Designing a minibinder for a Rhizobium meliloti DUF1801 protein

Arginine is the signature residue of this site on the DUF1801 domain-containing protein from Rhizobium meliloti, recurring in helix, strand and loop. Nothing here has been measured: all structures and outcomes are computed predictions.

Target sequence: MSNGSLIAELEAATRPDRRLDEKLAAAAGWTQLSEIGPGAGGNRERRLMWFYPGEQTPRLPKFTESIDAALEFVGIIAPGPTGGFTWGGPNRFKRGKAQLNDGEQVQAATPAIALCIAALKDAAARR

Starting 80-residue binder: SALIKDLESILESNYNMTELELSKEDFEKFDNAFKEFLEENGKDEEEQDIDVDEEENTIIIYALDEEQKEDLSEIIEILR

Computed backbone of the complex, before any changes:
């Protein structure tokens, strides 16, 4: 998935989303292993594990929900940034804003999502 | 039951995500227990790290924190 497509999904998101967290993890250098097989009761399961860097991450960070997780993502994608974020406001679809370095201000459903978008845009500008 | 065994195993697991394909009967049992749990506890389905796909009779359980593990345990007790 290109970063432009991921940014569009994040901008369209109305709430934190674990599927977006997985895409953000992949963008930040997490790798996944998946397996398919029967569970303990015999029903078919697909199971995912994530690793960073090479160490299993039992609980993938909630990049779209947690400000602390989003700041971790920022630190990986756009290291050494200056900037800020804000939260709240009357628009339930724009409860987060973020700005990093010389980048544009972004808005999103949560501050965590806004931080992730800002980081992806900063990384794209540096390429 | 097969469903309860699968859920208890998932509760003890270290996977970041488990997608469990069920019979229609077992999916409906889970979905009913899940909705009962949500109503009894005043919670929204969107606040859970458990997704259901009614068209595919599939539930998706992400890595749960301790409170969410207790919630899943309560759902399992409803199924018993």
């Amino acid at each position: 998935m290109s970063n432009g497509s991921l940014i569009a999904e994040l901008e369209a998101a109305t709430r934190p989303d674990r599927r977006l967290d997985e895409k953000l993890a992949a963008a930040a250098g997490w790798t996944q292993l998946s397996e398919i097989g029967p569970g303990a009761g015999g029903n078919r399961e697909r199971r995912l594990m994530w690793f960073y860097p090479g160490e299993q991450t039992p609980r993938l960070p909630k990049f779209t929900e947690s400000i602390d997780a989003a700041l971790e993502f920022v630190g990986i994608i756009a290291p050494g940034p200056t900037g800020g974020f804000t939260w709240g406001g009357p628009n339930r679809f724009k409860r987060g804003k973020a700005q990093l370095n010389d980048g544009e201000q972004v808005q999103a459903a949560t501050p965590a999502i806004a931080l992730c978008i800002a980081a992806l845009k900063d990384a794209a500008a540096r390429r | 039951s097969a469903l309860i065994k699968d859920l208890e195993s998932i509760l003890e697991s270290n996977y970041n995500m488990t997608e469990l394909e069920l019979s229609k009967e077992d999916f409906e049992k889970f979905d009913n227990a899940f909705k009962e749990f949500l109503e009894e506890n005043g919670k929204d389905e969107e606040e859970q790290d458990i997704d259901v796909d009614e068209e595919e009779n599939t539930i998706i359980i992400y890595a749960l924190d301790e409170e969410q593990k207790e919630d899943l345990s309560e759902i399992i007790e409803i199924l018993r």

Each variant is made from, and compared with, the working design, meaning the best so far.

In the binder's first helix, Asp6 hydrogen-bonds to target Asn43 and the backbone of Ala40 and Gly41. Does changing aspartate 6 to proline strengthen binding?

Result: No, predicted binding gets weaker. Proline only touches target Ala40, and the lost hydrogen bonds probably matter.

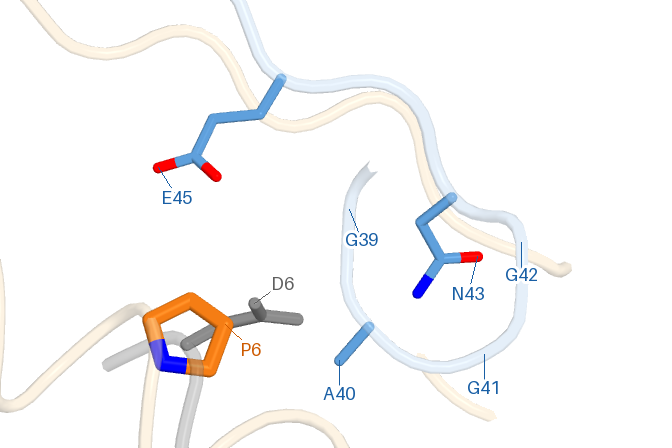
Aspartate 6 (gray) to proline (orange), with target residues Gly39 through Asn43 and Glu45 in blue. Only one of the repeated predictions is pictured each time, with dashes for its possible hydrogen bonds; the text follows the consensus of the predictions, so the two can differ.

In the binder's first strand, Met17 rests against target Leu48 and pairs with its backbone. Does changing methionine 17 to phenylalanine hurt binding?

Result: Yes, it hurts modelled binding. Phenylalanine keeps those contacts and reaches target Glu22, but contacts elsewhere with target Ala40 and Arg59 disappear. The rigid ring may shift the fit.

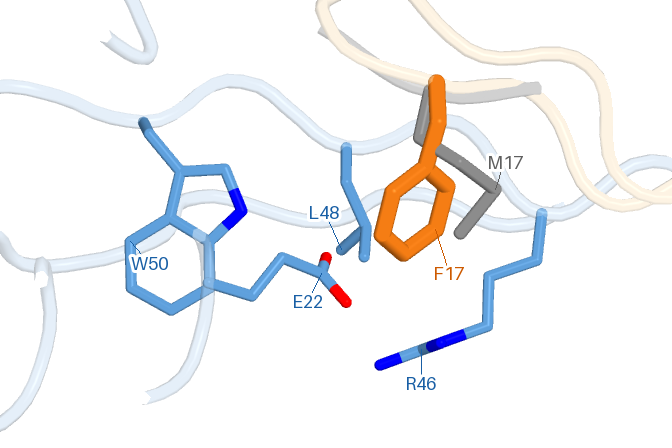
Methionine 17 to phenylalanine, with target Glu22, Arg46, Leu48 and Trp50.

Binder loop residue Asp49 touches target Arg18 and forms a salt bridge with Lys62. Is the aspartate 49 to arginine variant predicted to be the better binder?

Result: No, predicted worse. The bridge is gone and the new arginine only grazes target Arg18, plausibly because like charges repel.

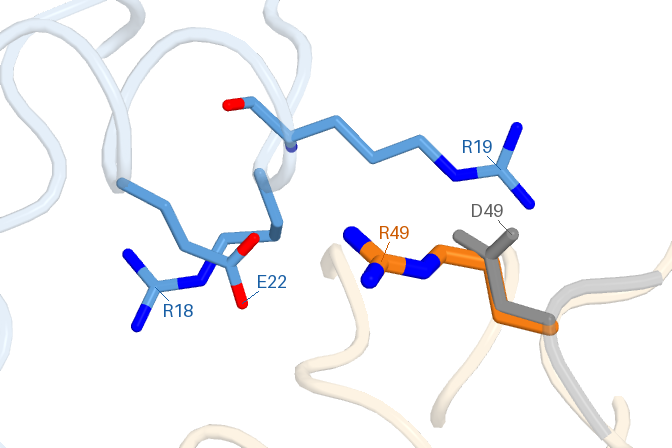
Aspartate 49 to arginine, with the old binder overlaid on the new pose, near target Arg18, Arg19 and Glu22.

Binder Lys5 touches target Ala40 and Gly41, binder Glu21 bridges to target Arg44, and binder Tyr62 meets target Arg18. Does changing lysine 5 to threonine, glutamate 21 to glutamine and tyrosine 62 to threonine improve binding?

Result: No, predicted binding is far worse, and the binder cannot be placed reliably. Neutral glutamine cannot form the salt bridge, but no single edit can be blamed.

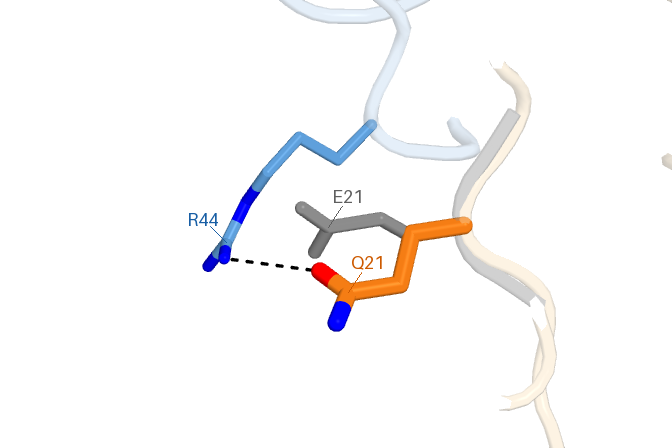
Glutamate 21 to glutamine, with target Arg44.

Binder Asn16 hydrogen-bonds to the target backbone at Leu48, Trp50, Thr57 and Pro58. Binder Thr18 touches target Glu45, while binder Glu12 has no lasting contact. Does changing glutamate 12 to glycine, asparagine 16 to proline and threonine 18 to valine make the association less stable?

Result: Yes, the computed association is much less stable. Valine still meets Glu45, but proline lies against target Leu48 and Met49 without hydrogen bonds. Lacking an amide hydrogen, it may disrupt strand pairing, and glycine may loosen the helix.

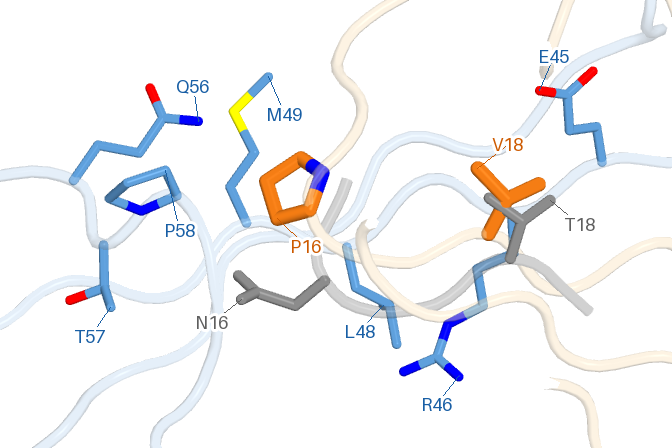
Asparagine 16 to proline and threonine 18 to valine, with target residues including Glu45, Leu48 and Met49.

Binder Tyr15 lies against target Arg47 and Met49, while binder Leu22 and, faintly, Leu3 touch target Asn43. With leucine 3 to glutamine, tyrosine 15 to asparagine and leucine 22 to phenylalanine, would the complex be more or less stable?

Result: About equally stable in the prediction, so the edits are not kept. Asn15 retains Arg47 and the other positions still reach Asn43, suggesting tolerance or offsetting effects.

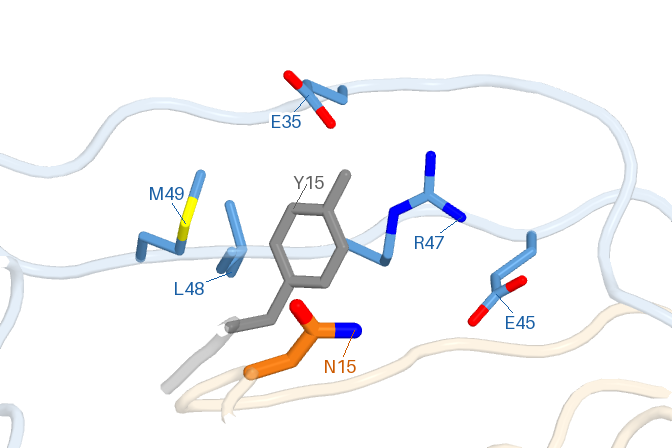
Tyrosine 15 to asparagine, with target residues including Glu35, Arg47 and Met49.

Binder Met17 still pairs with target Leu48, and binder Asp49 bridges to target Lys62. Does changing methionine 17 to phenylalanine and aspartate 49 to glutamine strengthen binding?

Result: No, predicted binding gets much weaker. Phe17 keeps the pairing, while Gln49 trades the bridge for a hydrogen bond to target Arg18's backbone. Phenylalanine was unfavorable alone and probably contributes.

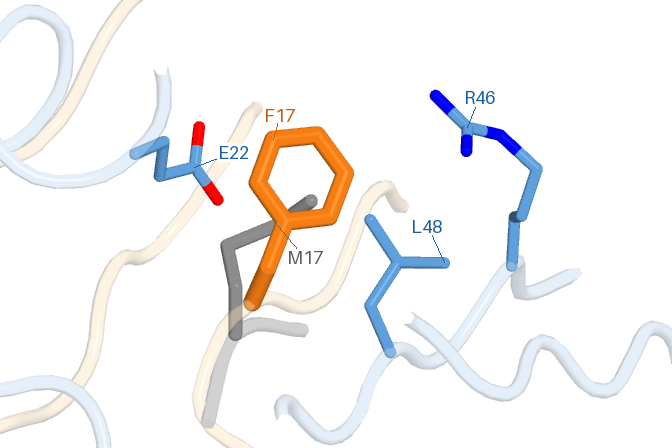
Methionine 17 to phenylalanine, with target Glu22, Arg46 and Leu48.

Binder Asp49 remains beside target Arg18 and Lys62. Does changing aspartate 49 to threonine hurt binding?

Result: No, it is predicted to help, and this becomes the working design. Threonine makes no lasting target contact, though binder Asn16 and Glu19 settle against target Arg59 and Arg46, respectively. The contacts do not clearly explain the gain.

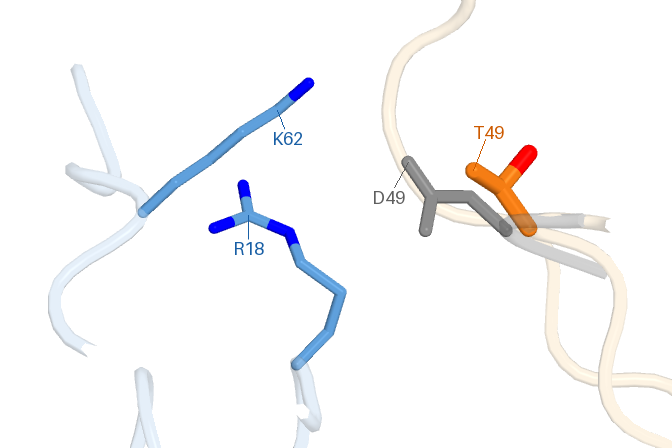
Aspartate 49 to threonine, with target Arg18 and Lys62.

Neither Glu47 in a binder loop nor Asp51 in its second strand steadily touches the target. Is the variant with glutamate 47 to aspartate and aspartate 51 to asparagine predicted to be the better binder?

Result: Yes, predicted better, and both edits carry forward. Asp47 only brushes target Arg15 and Asn51 has no stable partner, leaving the cause unclear.

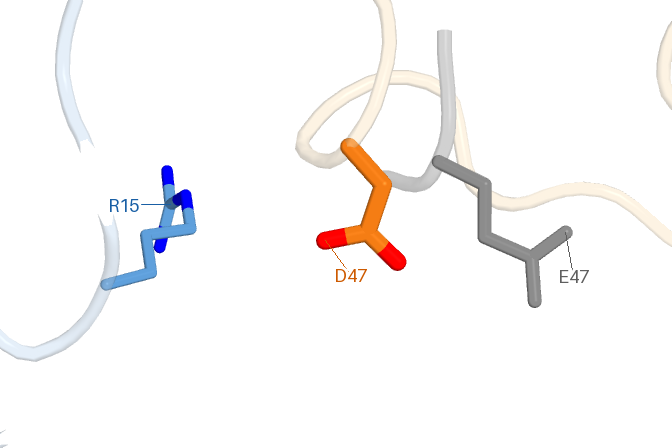
Glutamate 47 to aspartate, with target Arg15.

Binder Ala2 touches target Gly41, binder Asp6 hydrogen-bonds to that same turn, and binder Glu19 bridges to target Arg46. Does changing alanine 2 to leucine, aspartate 6 to leucine and glutamate 19 to glutamine improve binding?

Result: No, it makes modelled binding worse. Leu2 meets target Ala40, Leu6 loses the hydrogen bonds, and Gln19 keeps only backbone pairing. These polar losses are a likely cause.

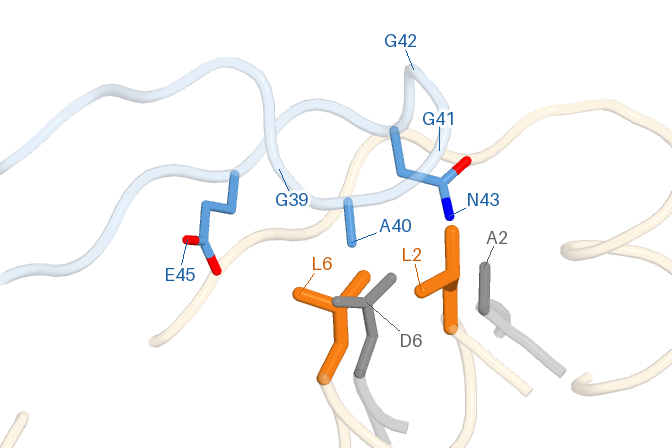
Aspartate 6 to leucine and alanine 2 to leucine, with target Gly39 through Asn43 and Glu45.

Binder Thr18 sits against target Glu45. Does changing threonine 18 to isoleucine make the association less stable?

Result: Yes, the predicted association is less stable. Isoleucine keeps Glu45 and adds target Arg47, so the contacts alone do not explain the decline.

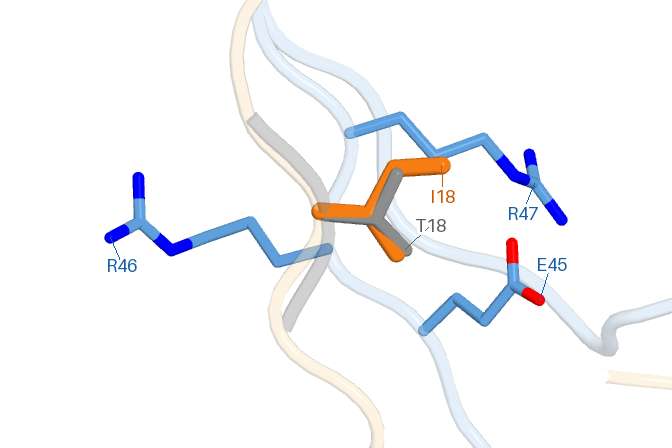
Threonine 18 to isoleucine, with target Glu45, Arg46 and Arg47.

Binder Glu19 and Glu46 now form salt bridges with target Arg46 and Arg15, respectively. With glutamate 19 to aspartate and glutamate 46 to serine, would the complex be more or less stable?

Result: Far less stable, as computed. Asp19 keeps its bridge, whereas Ser46 loses both the bridge and a backbone hydrogen bond to Arg15. That loss may matter, although neither edit is isolated.

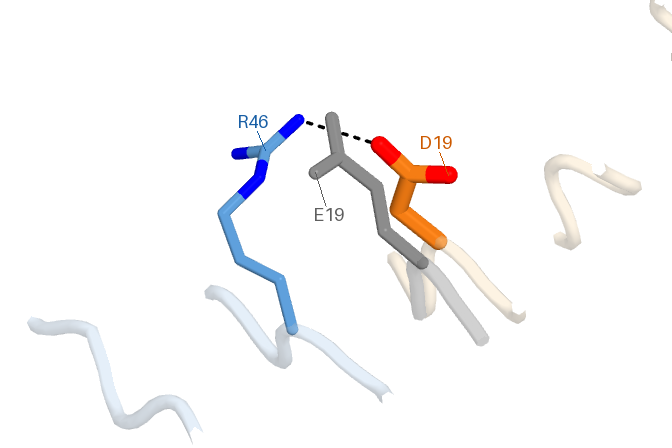
Glutamate 19 to aspartate, with target Arg46.

Binder Met17 and Thr18 touch target Leu48 and Glu45, respectively, while binder Asn51 lacks a steady partner. Does changing methionine 17 to alanine, threonine 18 to isoleucine and asparagine 51 to tyrosine strengthen binding?

Result: Yes, predicted binding strengthens, and all three enter the working design. Ala17 fits against target Leu48 and Trp50, and Ile18 adds target Arg47. Tyr51 lies along target Arg18 and Arg19, hydrogen-bonding to Arg18's backbone. Since isoleucine alone was unfavorable, the gain probably involves the small alanine, the tyrosine ring or both.

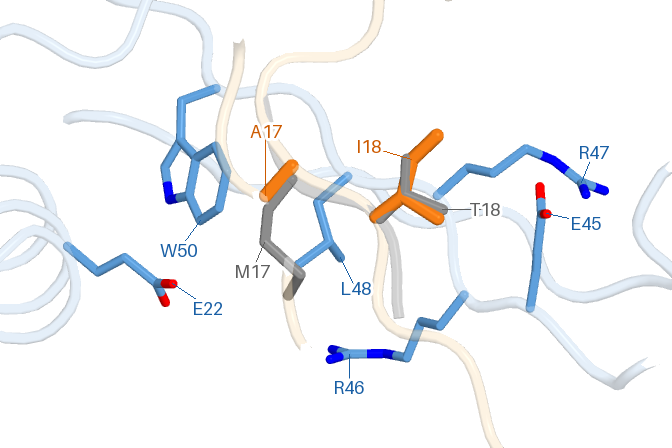
Methionine 17 to alanine and threonine 18 to isoleucine, with target Glu22, Glu45 through Leu48, and Trp50.

Binder Glu19 bridges to target Arg46, binder Leu20 touches target Asn43 and Glu45, and binder Asp26 grazes Asn43. Does changing glutamate 19 to serine, leucine 20 to tyrosine and aspartate 26 to threonine hurt binding?

Result: Yes, it hurts predicted binding. Tyr20 gains a hydrogen bond to Glu45, Thr26 has no lasting contact, and Ser19 keeps only backbone pairing. The lost salt bridge may outweigh the new bond.

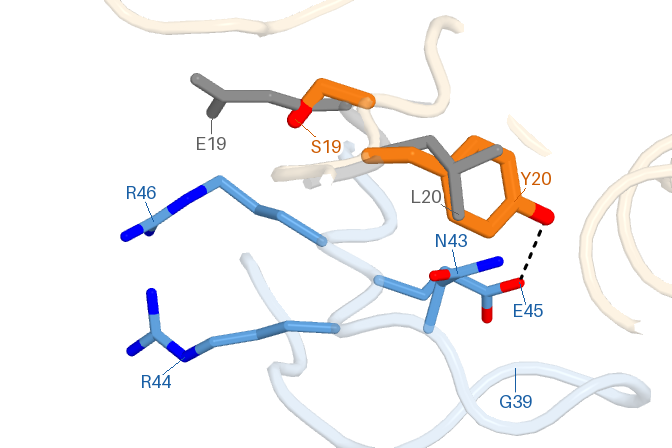
Leucine 20 to tyrosine and glutamate 19 to serine, with target Gly39 and Asn43 through Arg46.

Binder Tyr15 and Tyr62 now hydrogen-bond to target Glu35 and Glu22, respectively, and lean on nearby arginines. Binder Ala17 meets target Leu48 and Trp50. Is the variant with tyrosine 15 to isoleucine, alanine 17 to serine and tyrosine 62 to alanine predicted to be the better binder?

Result: No, predicted far worse. Both tyrosine hydrogen bonds vanish, Ser17 loses Trp50, and Ala62 scarcely reaches Glu22. Removing the broad rings plausibly contributes.

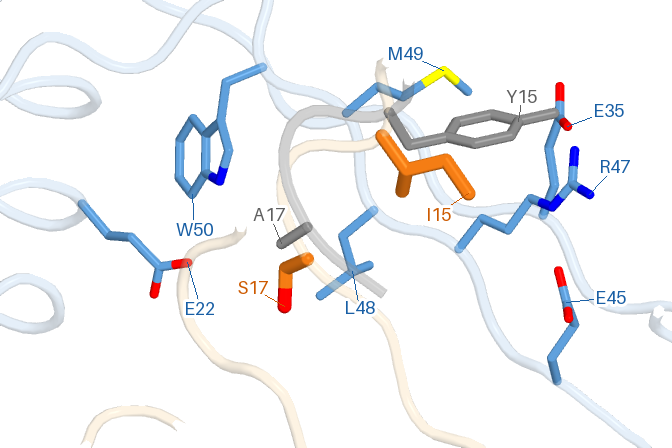
Alanine 17 to serine and tyrosine 15 to isoleucine, with target residues including Glu35 and Arg47 through Trp50.

Binder Lys5 and Asp6 hold the target's turn at Ala40 and Gly41, while binder Tyr62 bonds to target Glu22. Does changing lysine 5 to tyrosine, aspartate 6 to tryptophan and tyrosine 62 to phenylalanine improve binding?

Result: No, modelled binding is far worse, with no dependable arrangement of the complex. Large rings may crowd the turn, and phenylalanine lacks tyrosine's hydrogen-bonding hydroxyl.

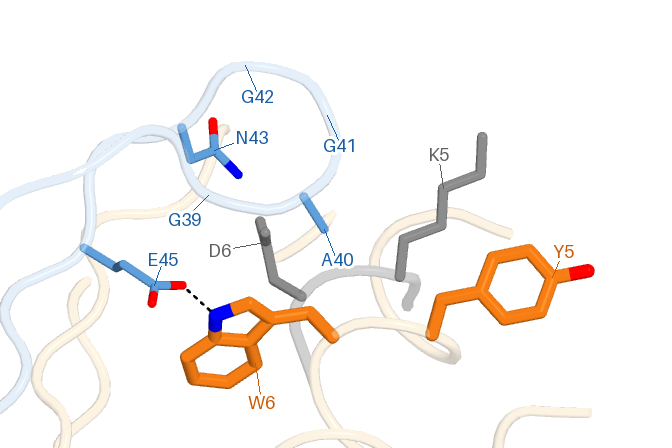
Aspartate 6 to tryptophan and lysine 5 to tyrosine, with target Gly39 through Asn43 and Glu45.

The best design overall carries Ala17, Ile18, Asp47, Thr49 and Tyr51, and is predicted to bind far better than the start, with a confidently modelled interface.

Final sequence: SALIKDLESILESNYNAIELELSKEDFEKFDNAFKEFLEENGKDEEDQTIYVDEEENTIIIYALDEEQKEDLSEIIEILR

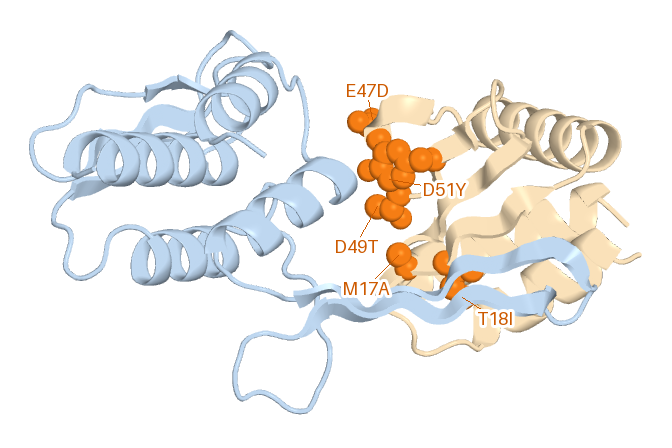
The final complex, with the target pale blue, the binder pale orange and changed side chains as orange spheres.

The predictions favor a binder strand whose positions 16, 17, 19 and 21 pair with the target backbone at Leu48, Arg46 and Arg44. Its preferred side chains appear to be asparagine at 16, alanine at 17, and glutamates at 19 and 21 facing the arginines. Binder Asp6 supplies hydrogen bonds to the target's glycine-rich turn, binder tyrosines 51 and 62 cover target Arg18 and Arg19, and acidic binder residues 46 and 47 meet target Arg15. Many of these preferences are inferred from combined edits, though threonine at binder position 49 helps on its own.

In the binder, the predictions argue against proline at 6 or 16, bulky hydrophobic residues at 6, phenylalanine at 17, arginine at 49, and removing the acids that face the target's arginines.